# Minibinder design review: a DUF3907 family protein

The target is a DUF3907 family protein from Priestia.

Target sequence: MQEHAVQKQVEFAQTKLSVIEQKLQHYLNYTNITVLEREGKEKEEYPLLLSDLRRLSVHCLEAKEACTMFLTTKAVPSAQAQQLLKRIYQRCVLEFFNPKNDLWYENSRASYTGSDAIHFRFEAPNSVHVLFRNIEEPFLSLQEELQMYEKNYFAN

Starting minibinder: MSLDDVRGFSPEEKREVADELIERTEFMFNFFSSDGGDDGDGAISDENKAVLRRRLDLVAEISENFDPDDREIFLNVIEELRRRLR

Modelled complex:
Amino acid sequence: MQEHAVQKQVEFAQTKLSVIEQKLQHYLNYTNITVLEREGKEKEEYPLLLSDLRRLSVHCLEAKEACTMFLTTKAVPSAQAQQLLKRIYQRCVLEFFNPKNDLWYENSRASYTGSDAIHFRFEAPNSVHVLFRNIEEPFLSLQEELQMYEKNYFAN
Amino acid sequence: MSLDDVRGFSPEEKREVADELIERTEFMFNFFSSDGGDDGDGAISDENKAVLRRRLDLVAEISENFDPDDREIFLNVIEELRRRLR
Repeated sequence: MQEHAVQKQVEFAQTKLSVIEQKLQHYLNYTNITVLEREGKEKEEYPLLLSDLRRLSVHCLEAKEACTMFLTTKAVPSAQAQQLLKRIYQRCVLEFFNPKNDLWYENSRASYTGSDAIHFRFEAPNSVHVLFRNIEEPFLSLQEELQMYEKNYFAN
Repeated sequence: MSLDDVRGFSPEEKREVADELIERTEFMFNFFSSDGGDDGDGAISDENKAVLRRRLDLVAEISENFDPDDREIFLNVIEELRRRLR
């Protein structure tokens, strides 16, 4: 029976998504293009960066709320909980490591050494690097915990 | 999530948020209705129904400024989901 293991995965995901969402929302509340241009050079990437971060923030907030509803609902079937976890992998984990505007990518060597997991394709201001250091570990943790759902994503 | 959370989003971003909120609401109906539900509304607590209703109200507000054809599509989906929440 996998029910206890699946419930623990939802608890784990809620915890990591809470950290991620809090950091993203805080950053986005205090950061706009003008702030980025004052911190660094003018870059055409800044609107696209902020758009990708806003997209990710919405997906992580939605996922966190769904975890909360699962954890407060009695007698939820394991199959439905697995679909929730698959959605979290698809909408949060995969989208973080494969951003829509391709402004950063996963450093494959970092996953083995625990170094910075993300490499930017442009010269990003320091505040962006700090944000990513704060959220990359939770995303890596989610990726490792939920990677079995990548196969289920393609299998229908 | 509130309307303030999407302030400053582009029309494309607002469309994506509206789609996500609809998909989430439909997902939660299926989530609550498995094994015991015919259509999902019999198993959903009043508290969870209230959450889902707020999400549908938000989608309606976000979609208010969409192109007329898109707005009609969203409103039809919203109304169907609202009926299931009654």

Every structure and effect on binding described here comes from computation, not experiment.

## The loop and central helix facing target R54 to M69

The first mutant carries F9→W, in a binder loop where phenylalanine rests against target R54 and V58. The replacement merits a look because it improves predicted binding. Tryptophan keeps both partners, and its larger ring may cover them better, although binder M1 and V17 lose touch with V58. This mutant becomes the current lead.

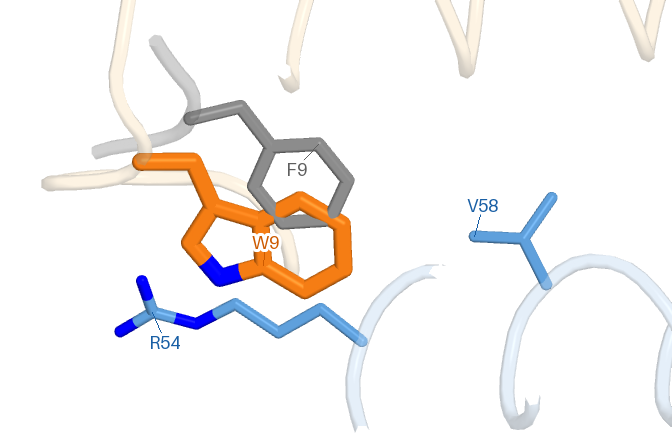
F9→W beside target R54 and V58, with the old side chain gray, the new one orange and target residues blue. These views use one predicted model apiece and draw its polar contacts as dashes; only those that persist from model to model count as bonds in the text.

Next come D5→E and E20→D together. Binder D5, in helix 1, only grazes target Q25 and N29, while E20, in the central helix 2, lies against target V58 and H59 and forms a salt bridge with R91. The pair is predicted to hurt binding badly, and no reliable pose emerges. A shorter acid at position 20 may struggle to reach R91, but neither replacement is tested alone.

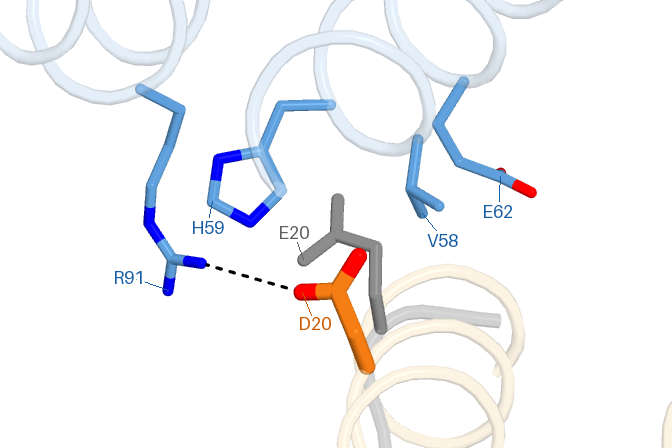
E20→D with target V58, H59, E62 and R91.

M28→V shortens a helix 2 side chain that lies across target A66 and M69. This mutant is predicted to bind less strongly than the current lead. Valine retains M69 but loses A66, and binder F27 loses target Q83. Methionine's length and flexibility probably suit this nonpolar patch better than a short, branched side chain.

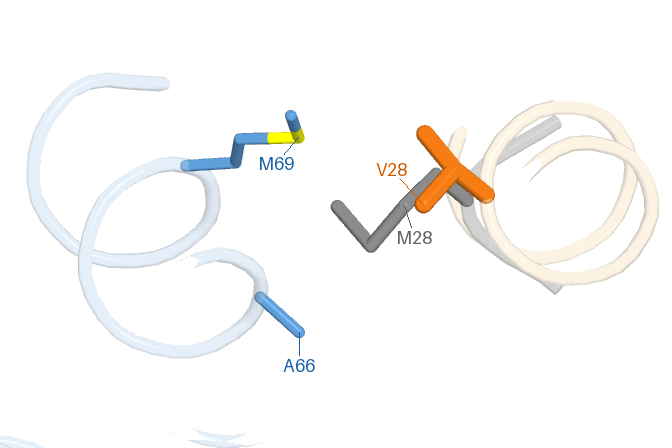
M28→V with target A66 and M69.

## Around target M69 and T73

N48→S alters a helix 3 asparagine that touches target M69 and hydrogen-bonds to T73. In the prediction, the target associates far less readily with this mutant. Serine still meets M69 but makes no bond to T73, which suggests that the longer amide's hydrogen bond matters in the current lead.

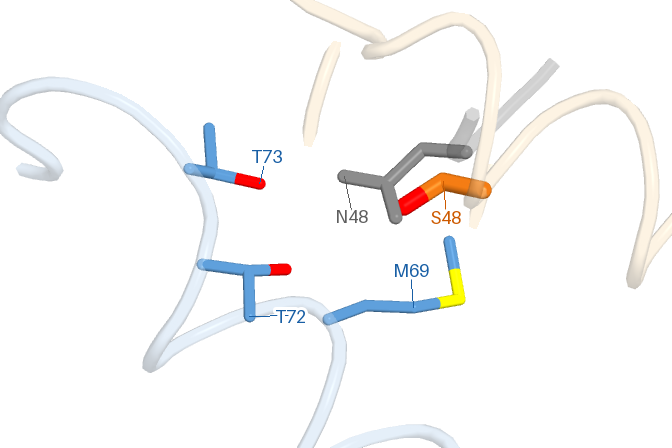
N48→S with target M69, T72 and T73.

M28→Q and F32→Y change the binder methionine over target A66 and M69 and a loop phenylalanine against target T73. With both, the modelled complex is much more loosely bound and has no dependable pose. Each adds a polar group to a largely nonpolar contact, which could be costly to bury, but their effects cannot be separated.

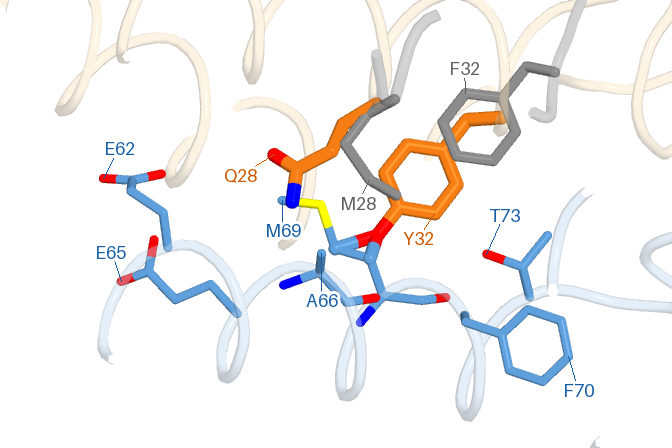
M28→Q and F32→Y with target residues including A66, M69, F70 and T73.

## The charged stretch opposite helix 2

E20→R reverses the charge of the binder residue that touches target V58 and H59 and pairs with R91. It severely impairs predicted binding. No trustworthy pose is found, but a positive charge would be expected to repel R91 where glutamate attracts it.

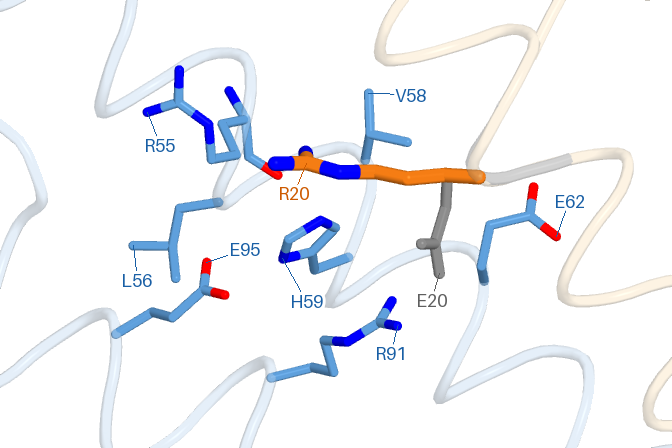
E20→R, laid onto the earlier design's pose, with target residues including V58, H59, E62 and R91.

L21→I changes the branching of a helix 2 residue that rests on target E62. The computed result is a large gain in binding. Isoleucine touches the same residue, so the direct contact does not explain the gain. Small adjustments elsewhere may contribute: binder M1 regains target V58, binder R24 is no longer close to the like charge of target R91, and binder N48 switches its hydrogen bond from target T73 to T72. The current lead now carries W9 and I21.

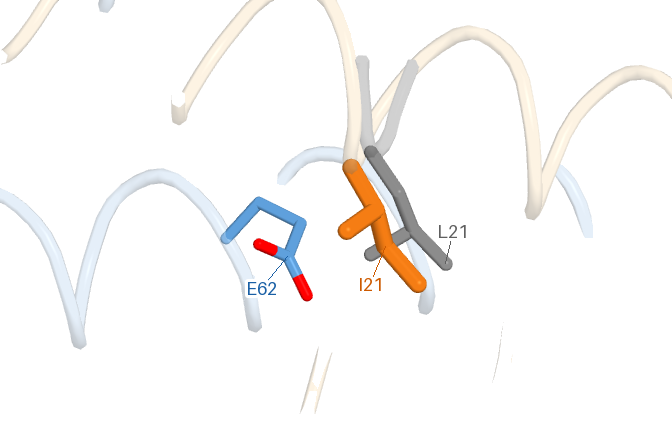
L21→I with target E62.

E13→K replaces a helix 2 glutamate that touches target S51 and forms a salt bridge with R54. The mutant is predicted to bind far less strongly than the current lead. It adopts a different pose, in which lysine has no lasting target contact. Losing the salt bridge and bringing a positive charge toward R54 is the likely cause.

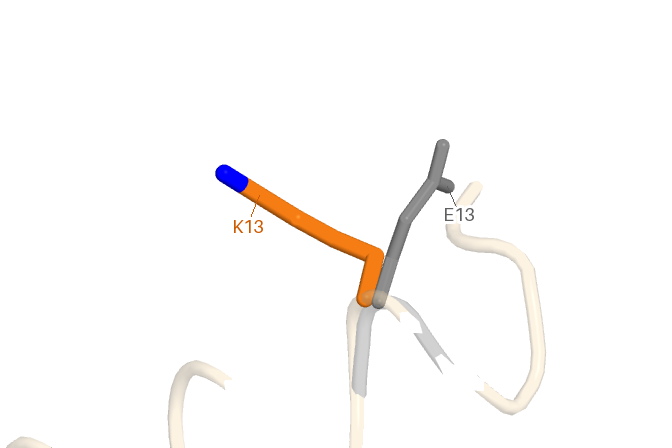
E13→K, with the old binder laid onto the new pose and no target residue close enough to draw.

E13→D and E23→D shorten two helix 2 acids, the first paired with target R54 and the second with target R87 and R91. The target is predicted to associate more readily with this mutant. D13 keeps its salt bridge, nestles against S51 and R54, and adds a hydrogen bond to S51. D23 keeps only R87, and binder W9 loses target V58. The closer fit at 13 may outweigh those losses, though the gain belongs to the pair. Both replacements join the current lead.

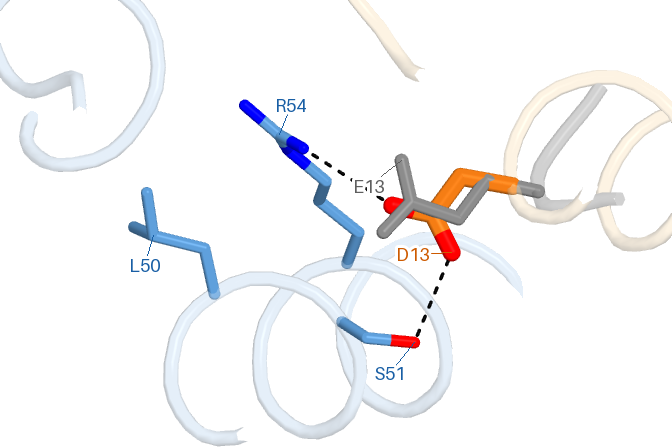
E13→D with target L50, S51 and R54.

## Helix 3 at target M69

N48→S is tried again, now in a lead whose asparagine touches target M69 without a hydrogen bond to either nearby threonine. The modelled complex seems about as tightly bound as before. Serine keeps M69, while binder R24 gains a hydrogen bond to the backbone of target E62 and binder R55 a salt bridge with target E65. The contrast with the earlier result suggests that asparagine has an advantage only when its amide has a partner. The current lead keeps N48.

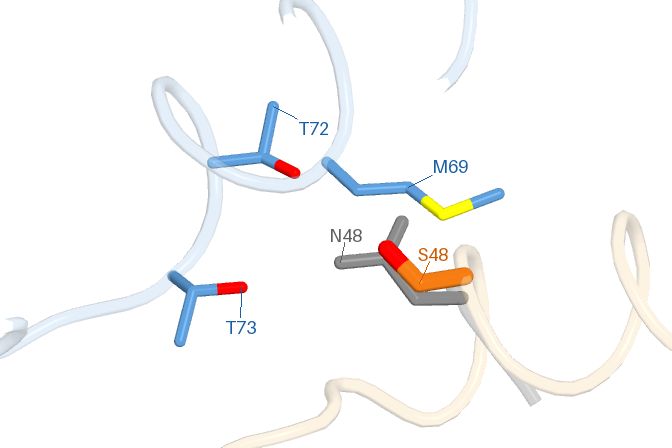
N48→S with target M69, T72 and T73.

## From target R54 to R91

E16→M removes a helix 2 acid that forms a salt bridge with target R55. It leaves predicted binding essentially unchanged. Methionine lies along target R54, R55 and V58, and binder W9 regains V58 as binder V17 loses it. Nonpolar contact apparently makes up for the lost charge pair. The replacement is not carried forward.

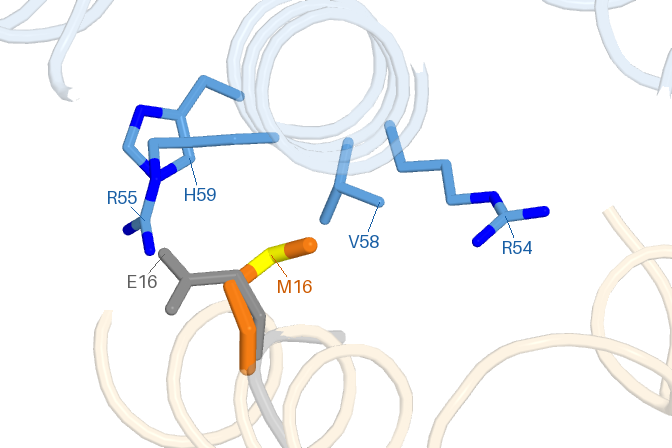
E16→M with target R54, R55, V58 and H59.

E20→R returns in the current lead, where the glutamate touches target V58, H59 and E62 and pairs with both R87 and R91. It is predicted to hurt binding. Arginine stays against V58 and H59 but forfeits both salt bridges and sits near the positive R91. Binder D23 picks up R91, which may explain why the penalty is milder this time.

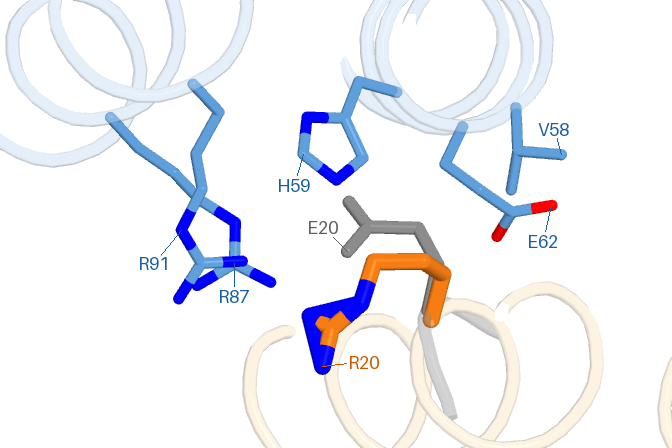
E20→R with target V58, H59, E62, R87 and R91.

W9→F and D13→E restore two starting residues. Binder W9 rests on target R54, and D13 engages both S51 and R54. This mutant is predicted to bind much less strongly than the current lead. F9 touches R54 and V58, and E13 keeps the hydrogen bond and salt bridge, but the pose shifts and binder E20 loses target V58, E62 and R87. The two positions may together set how helix 2 sits; their separate shares are unknown.

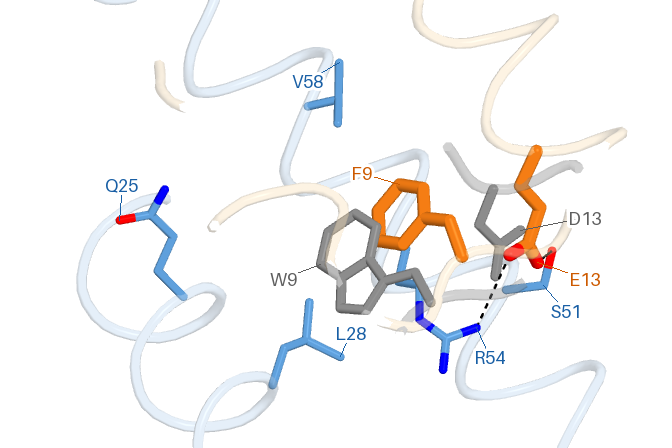
W9→F and D13→E with target residues including S51, R54 and V58.

## Helix 3 and its neighboring loop

I44→M, at a binder loop position with no persistent target contact, is combined with N48→S, at the residue touching target M69. The target is predicted to associate about as readily as with the current lead. M44 also stays out of the interface, and the contacts match those of N48→S alone in this lead, so position 44 seems to contribute little. Neither replacement is kept.

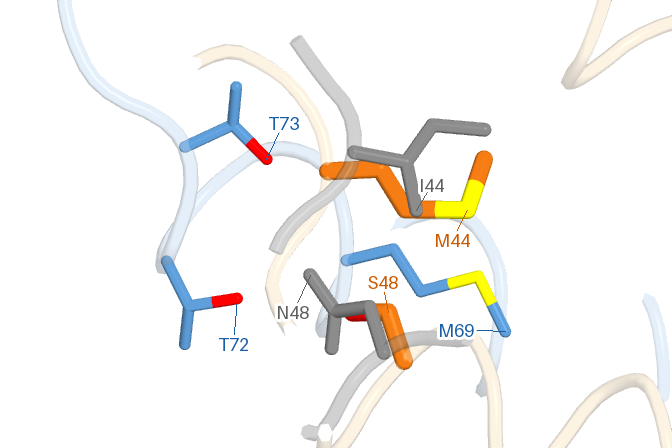
I44→M and N48→S with target M69, T72 and T73.

D5→E and N48→L change binder residues that touch target Q25 and M69, respectively. With these, the modelled complex is more loosely bound. Both contacts survive, and binder R24 and R55 gain the same interactions as with serine at 48. The contacts do not account for the decline, and either replacement could be responsible.

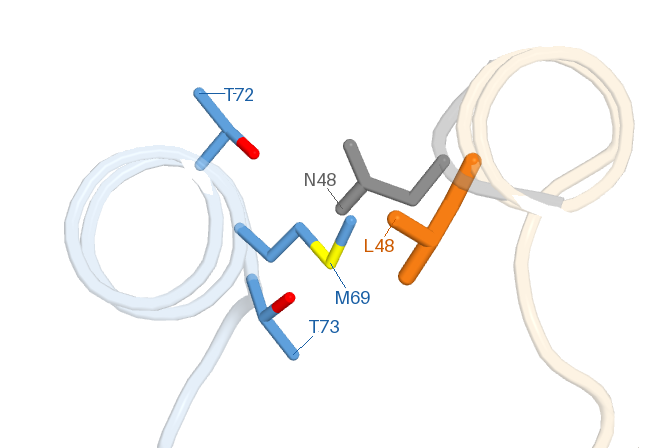
N48→L with target M69, T72 and T73.

## Around target E62

R55→E reverses the charge of a binder helix 3 arginine that forms a salt bridge with target E62. It sharply impairs predicted binding. The pose shifts and the new glutamate finds no stable partner, as might be expected of an acid facing target E62 and E65.

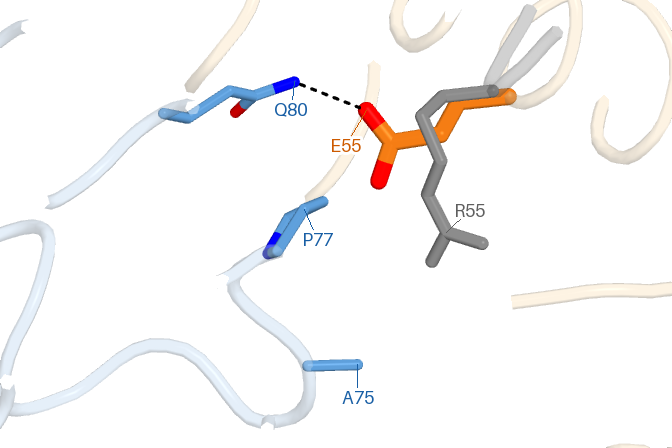
R55→E, with the old binder laid onto the new pose, beside target A75, P77 and Q80.

R55→T gives the same binder position, paired with target E62, a short neutral side chain. The calculation shows a large loss of binding. Threonine scarcely reaches E62, the pose shifts, and binder D23 loses its salt bridge to target R87. Repulsion alone therefore seems insufficient to explain the glutamate result: arginine's reach and positive charge probably help hold the binder in place.

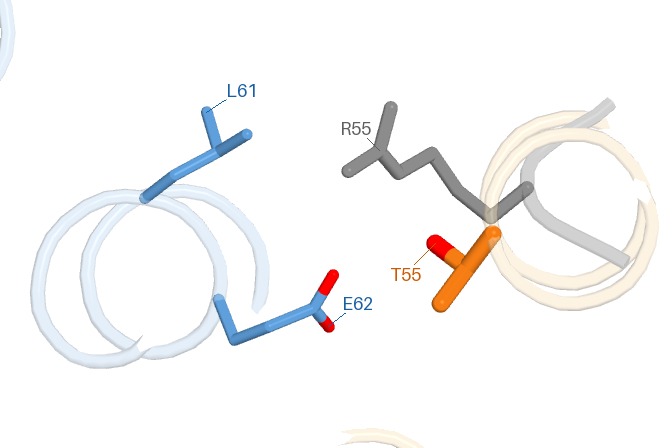
R55→T with target L61 and E62.

I21→N and D23→E alter the binder isoleucine against target E62 and the aspartate paired with target R87. The mutant is predicted to bind far less strongly than the current lead. N21 hydrogen-bonds to E62 and E23 bridges both R87 and R91, yet binder M1 loses target V58 and binder F27 loses R87. The added polar bonds may not repay the loss of nonpolar packing. Since E23 was present when L21→I helped, asparagine is the likelier cause, although it is not tested alone.

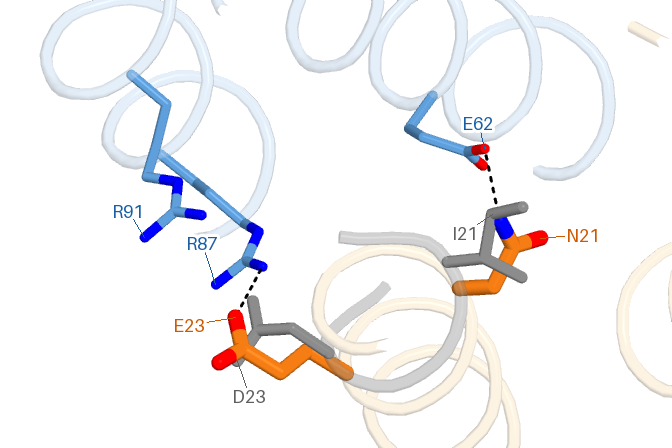
I21→N and D23→E with target E62, R87 and R91.

## What the target wants from a binder

The best design overall carries F9→W, E13→D, L21→I and E23→D. It has a confidently modelled interface and is predicted to bind far better than the starting design.

Final sequence: MSLDDVRGWSPEDKREVADEIIDRTEFMFNFFSSDGGDDGDGAISDENKAVLRRRLDLVAEISENFDPDDREIFLNVIEELRRRLR

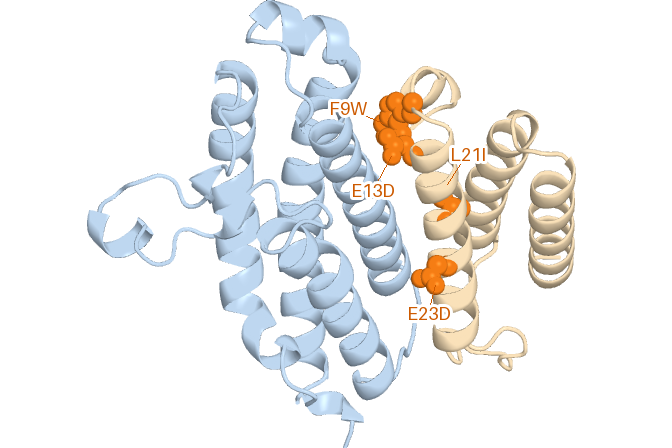
The final complex, with the target pale blue, the binder pale orange and side chains that differ from the start as orange spheres.

The predictions favor matched charges: a binder acid at 13 for target R54, glutamate at 20 for target R87 and R91, and arginine at 55 for target E62. Aspartates at 13 and 23, the latter facing target R87, are favored as a pair.

They also favor tryptophan at binder position 9 against target R54, isoleucine at 21 against target E62, and methionine at 28 across target A66 and M69. Binder F27, F31, F32, V51 and L52 extend the nonpolar contact over target M69, F70, V76 and L84, though none is tested alone. Position 16 accepts glutamate or methionine, and 48 accepts serine when asparagine has no hydrogen bond to lose.

The predictions argue against positive charges at binder positions 13 and 20, an acid or short neutral residue at 55, and valine at 28. More tentatively, since the evidence comes from double mutants, they discourage added polarity at 21, 28 and 32.